The target was the putative Fe-S cluster assembly protein SufT from Pseudomonadota, and the binder was a 126-residue nanobody. All structures and binding effects described here were computed, and none was measured.

Target sequence: MAYEREVVLTKRDIEARIIPAGTEIVIPADTFVTITQSLGGTFTVSVNGNLARVEAKDADGLGKESTREDFTPPEDGSVNENQIWEALRSVYDPEIPVNVVDLGLIYDCKLVNDSDQGNRVTITMTLTAPGCGMGPVIADDVKRKVEHVPNVDQVEVNLVFDPPWNNDMLSDEAKLQLGLL

Starting nanobody: EVQLQASGGGLVQAGGSLRLSCAASGRTDSIKTDAWFRQAPGKEREFVTAILVFTRRTSYTDSVKGRFTISRDNAKNTVYLEMNSLKPEDTAVYYCATATGSGVFTISDPSSYDYWGQGTQVTVSS

The site comprised target strand residues E15, T23 to I27, T31 and V47, with loop residues R12, D13, P28, A29, N48, K57 and D58. In the starting model, the backbones of binder F105 and I107 in CDR3 hydrogen-bonded to those of target V26 and E24. Binder K32 in CDR1 formed a salt bridge with target D13, and binder R57 in CDR2 did so with target E15 and D58. Numbering is sequential along each chain and follows no antibody scheme. Each variant was made from, and compared with, the best design so far, termed the incumbent.

## Variant 1: T106→Y/I107→M

Swapping in T106→Y/I107→M was predicted to leave the nanobody a much weaker binder. In CDR3, T106 had only grazed target T23, E24 and I25, whereas I107 had packed against E24, I25 and V26. The variant could not be placed reliably on the target. Either the bulky ring or the loss of a branched side chain may have disturbed the strand pairing.

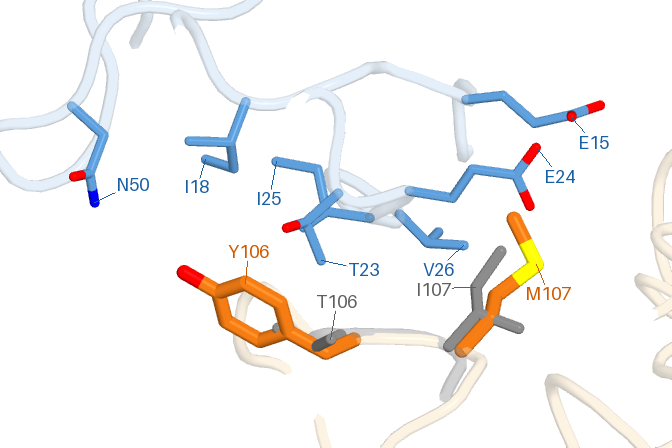
T106→Y/I107→M near target T23 to V26, with old side chains in gray, new ones in orange and target residues in blue. Here and below, any dashes link polar atoms that lie close in one sampled model; only those that persist from model to model count as bonds in the text.

## Variant 2: G101→M

Taken on its own, G101→M appeared in the model to disfavor binding strongly. This CDR3 glycine had made no persistent contact with the target, yet its replacement left no dependable binding mode. Glycine permits tight turns and backbone angles that other residues resist, so it may have helped shape the loop.

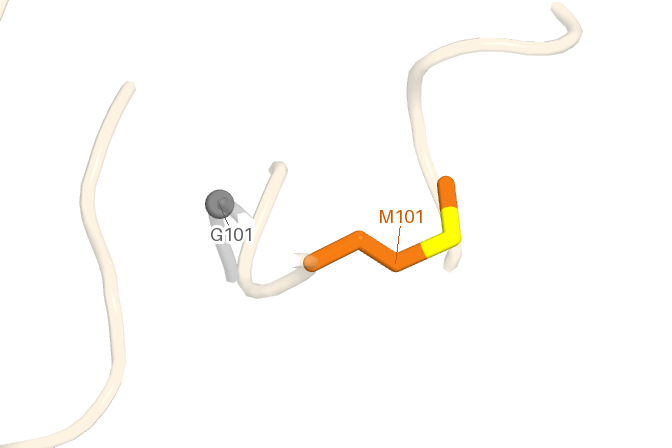
G101→M, overlaid on the earlier design's pose, with no target residue near enough to draw.

## Variant 3: F54→Y/G101→S

Predicted binding under F54→Y/G101→S was severely impaired. Neither F54 in CDR2 nor G101 had touched the target consistently, and the variant's placement was uncertain. The result was compatible with even a small side chain being unwelcome at position 101, although the tyrosine could also have contributed.

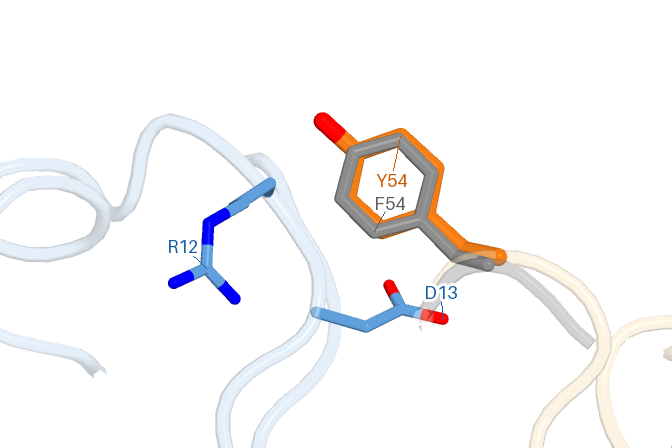
F54→Y beside target R12 and D13.

## Variant 4: K32→R

The calculations suggested that K32→R strengthened binding, and this variant became the incumbent. The arginine kept the CDR1 salt bridge to target D13, while binder V104 ceased to pack against target P28. No new contact explained the gain, but the broad guanidinium group of arginine may have engaged the carboxylate better than the lysine amine had.

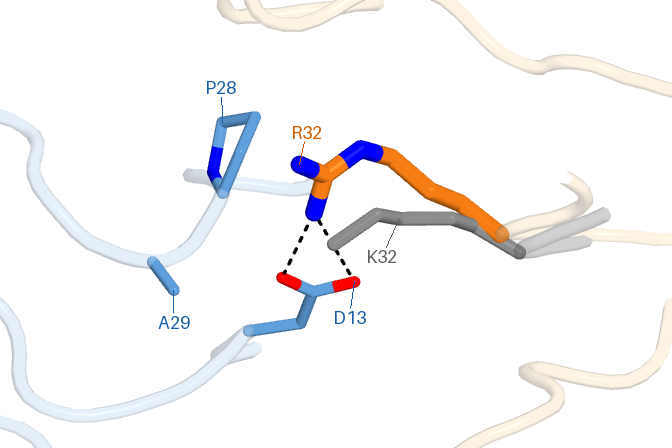
K32→R beside target D13, P28 and A29.

## Variant 5: I107→Y

Introducing I107→Y was expected to yield a far weaker binder. The isoleucine had rested on target E24, I25 and V26, with its backbone bonded to E24. With tyrosine, the model found no convincing arrangement of the complex. A large, rigid ring probably did not fit where the two backbones had to lie close together.

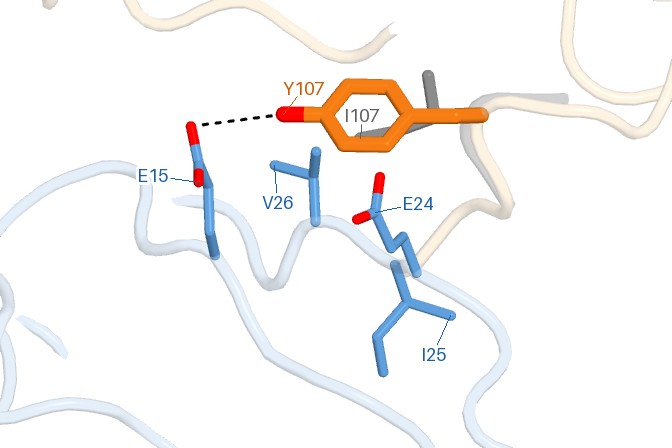
I107→Y beside target E15, E24, I25 and V26.

## Variant 6: F105→Y

By itself, F105→Y was computed to favor binding, and it joined R32 in the incumbent. Like the phenylalanine, the tyrosine packed on target V26 and kept the backbone hydrogen bond to it, but it also reached target P28. Aromatic rings stack well against proline, which may have accounted for the gain.

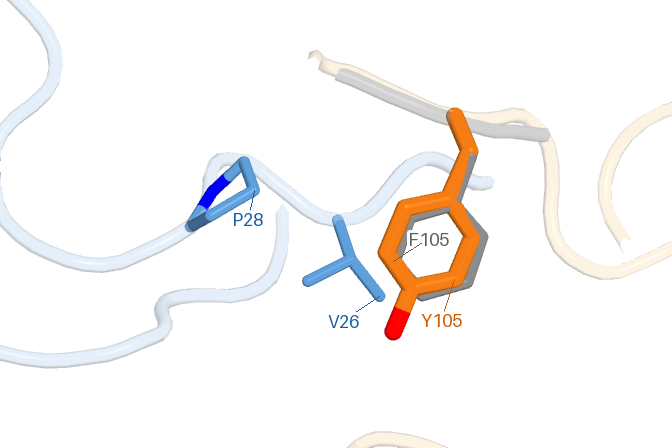
F105→Y beside target V26 and P28.

## Variant 7: L52→V/T106→I

Modelled binding under L52→V/T106→I was improved, and both substitutions were carried forward. In CDR2, V52 packed against target E15 and V26 as the leucine had, and I106 took over the threonine's packing on target T23. Binder T55 gained packing and a hydrogen bond with target E15, while binder Y105 lost its contact with target P28. The shorter valine may have let CDR2 settle closer, and isoleucine suits a strand, but neither substitution could be credited separately.

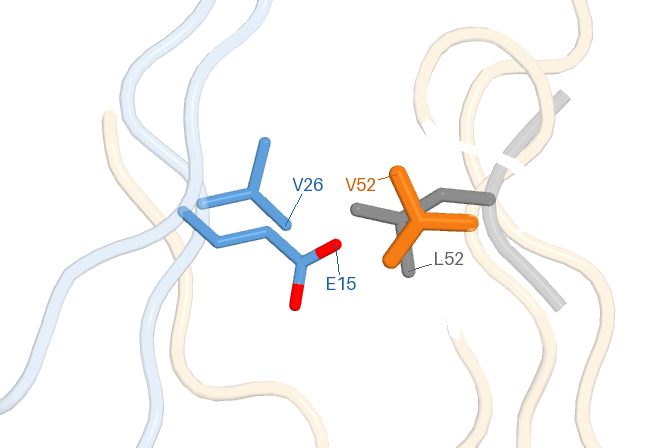
L52→V beside target E15 and V26.

## Variant 8: S102→D

The prediction was that S102→D left binding essentially unchanged, and the incumbent stood. Serine and aspartate alike only brushed target P28 and T31. At this edge of CDR3 the added charge found no partner and apparently caused no conflict.

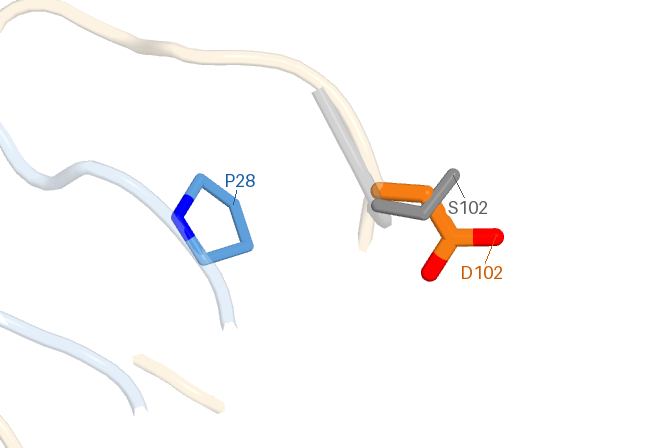
S102→D near target P28.

## Variant 9: Y105→I

Swapping in Y105→I gave an about equally good predicted binder, and the tyrosine was retained. Isoleucine preserved both the backbone hydrogen bond and the packing with target V26, although binder V104 lost contact with target I27, and binder I106 with target T23. An aromatic ring thus seemed dispensable here when another hydrophobic side chain covered V26.

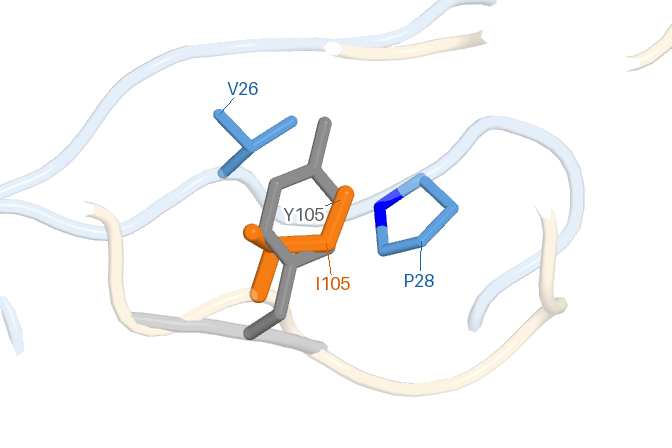
Y105→I beside target V26 and P28.

## Variant 10: T33→V/G103→L

Taken together, T33→V/G103→L appeared in the model to disfavor binding sharply. Before and after, position 33 in CDR1 lay only marginally against target V26, and position 103 in CDR3 against target P28. The added hydrophobicity brought no new packing, while binder R32 lost its packing on P28 and binder V52 its packing on V26. Losing the threonine hydroxyl or the glycine's flexibility may have displaced neighboring residues.

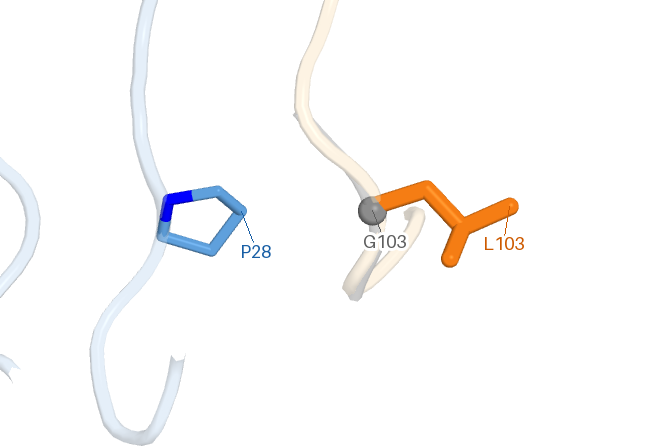
G103→L near target P28.

## Variant 11: R57→W

Computed binding under R57→W was greatly impaired. The binder's arginine had formed salt bridges with target E15 and D58 and packed on E15 and K57, despite the nearby positive charges of target R12 and K57. With tryptophan the nanobody shifted. W57 lay against target I96, T128, W165, L178 and L180 and hydrogen-bonded to N167, while binder R32 and V52 lost their packing at the original site. The arginine had probably helped hold the binder in place, and the new hydrophobic contacts did not compensate.

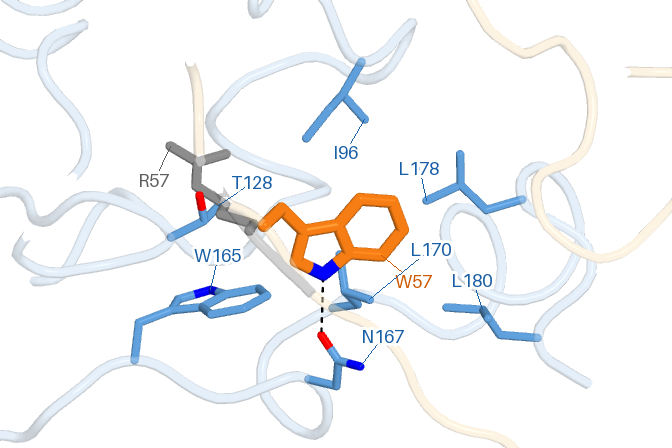
R57→W among target I96, T128, W165, N167, L178 and L180, with the old binder overlaid on the new pose.

## Variant 12: R57→Q/G103→K

The model indicated that R57→Q/G103→K weakened binding. Binder Q57 still packed on target E15 and K57 and hydrogen-bonded to K57 and D58, but the salt bridges were gone, and binder T55 disengaged from E15. K103, like the glycine, scarcely reached target P28. The lost charge pairing plausibly outweighed any relief of repulsion, though the lysine may have shared responsibility.

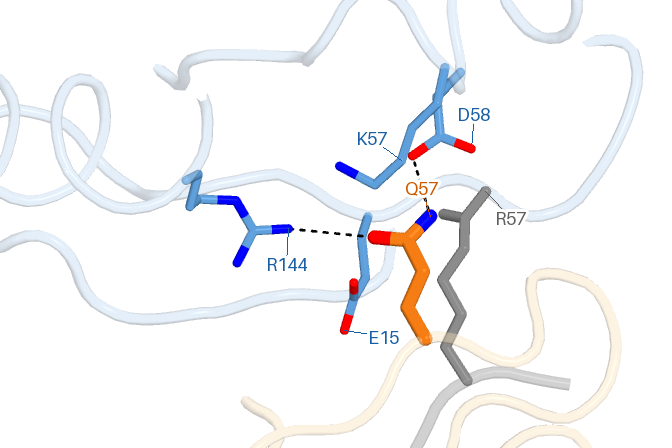
R57→Q beside target E15, K57 and D58.

## Variant 13: I107→L

Exchanging isomers with I107→L was predicted to leave the nanobody about as good a binder, and the incumbent was kept. Leucine maintained the backbone hydrogen bond to target E24 and the packing on E24 and V26, giving up only I25. A branched aliphatic side chain of the same size seemed sufficient.

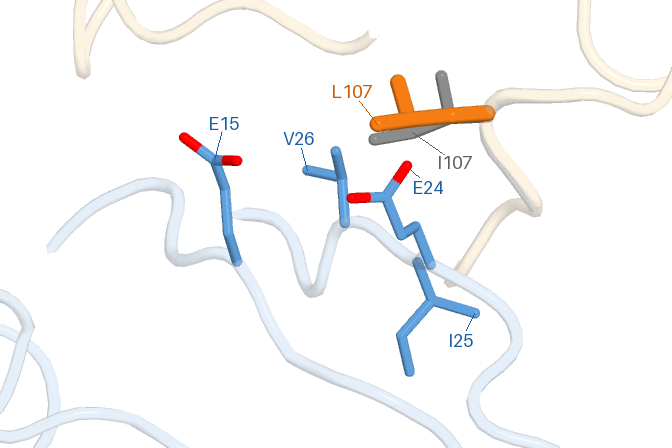
I107→L beside target E15, E24, I25 and V26.

## Variant 14: R32→I/F54→Y

In combination, R32→I/F54→Y was computed to disfavor binding. Binder R32 had paired with target D13 and packed on P28, whereas the isoleucine merely rested against D13. Binder V52 also lost contact with target V26. Position 54 packed on target R12 with either ring, so the missing salt bridge was the likelier cause. Because Y54 was compatible with a defined pose here, suspicion for variant 3 fell further on G101→S.

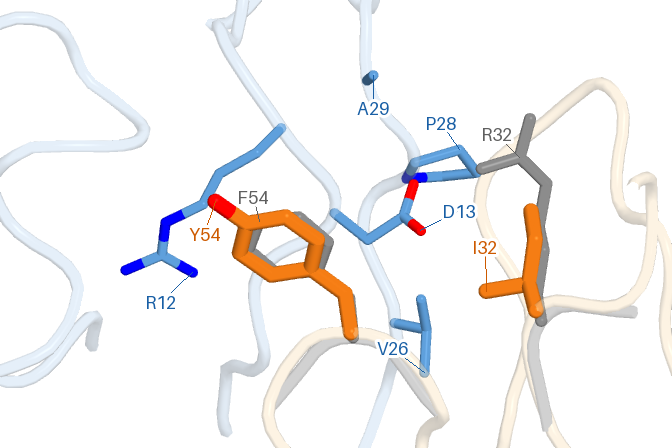
R32→I/F54→Y near target R12, D13, V26 and P28.

## Variant 15: R32→N/Y105→R

Predicted binding under R32→N/Y105→R was heavily impaired. The short, neutral asparagine hardly reached target D13, forfeiting the salt bridge and the packing on P28. Binder R105 kept the backbone hydrogen bond and packing with target V26, but binder V52 again lost V26. Placing a charge over this hydrophobic patch may have compounded the loss at position 32, although the effects were not separated.

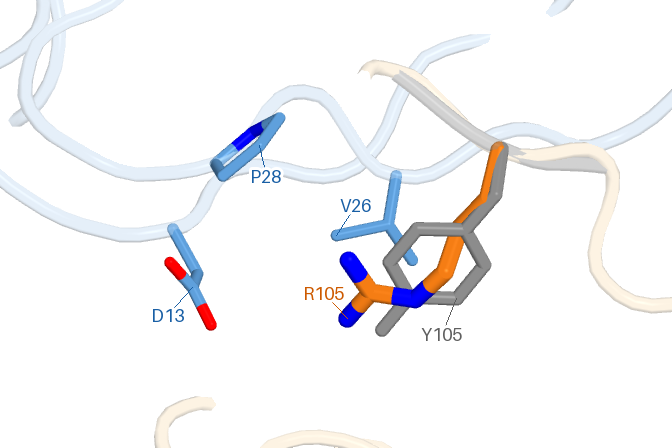
Y105→R near target D13, V26 and P28.

## Variant 16: I107→R

The calculations suggested that I107→R weakened binding drastically. The isoleucine's contacts with target E24, I25 and V26 gave way to a complex with no well-defined pose. Although target E15 and E24 offered negative charges nearby, a long, charged side chain appeared no better suited to this position than tyrosine had been.

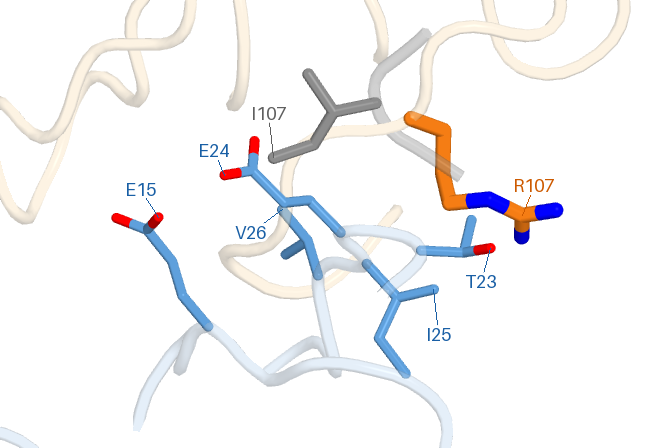
I107→R, overlaid on the earlier design's pose, near target E15 and T23 to V26.

## Overall best design

The best design was variant 7, which carried K32→R/L52→V/F105→Y/T106→I. It was predicted to bind far better than the starting nanobody, and its interface was modelled with confidence.

Final sequence: EVQLQASGGGLVQAGGSLRLSCAASGRTDSIRTDAWFRQAPGKEREFVTAIVVFTRRTSYTDSVKGRFTISRDNAKNTVYLEMNSLKPEDTAVYYCATATGSGVYIISDPSSYDYWGQGTQVTVSS

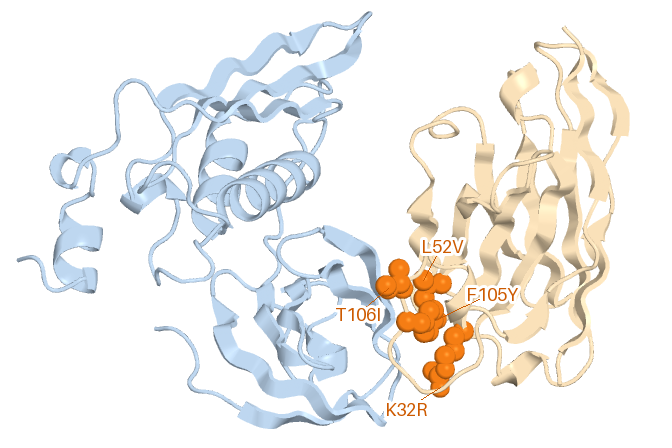
The final complex, with the target in pale blue, the binder in pale orange and the side chains that differ from the start as orange spheres.

## What the predictions favored

The predictions favored a CDR3 strand paired through binder positions 105 and 107 with target V26 and E24, supported by binder V104 on target I25 and I27. Position 107 suited isoleucine or leucine, but not tyrosine or arginine. Position 105 suited a largely hydrophobic side chain, with tyrosine preferred to phenylalanine and isoleucine comparable to tyrosine. Binder V52, against target E15 and V26, and binder I106, against target T23, were favored as a pair.

Around this core, the models preferred arginine at binder position 32 for target D13 and at position 57 for target E15 and D58. Hydrogen bonds from binder T55 to target E15 and from binder S59 to target E24 added polar support. Every variant that removed either positive charge was predicted to bind less well, so neutral replacements were best avoided. The same caution applied to binder G101 and, less certainly, G103, which was only changed alongside other residues. Both had little or no contact with the target but may have given CDR3 its shape.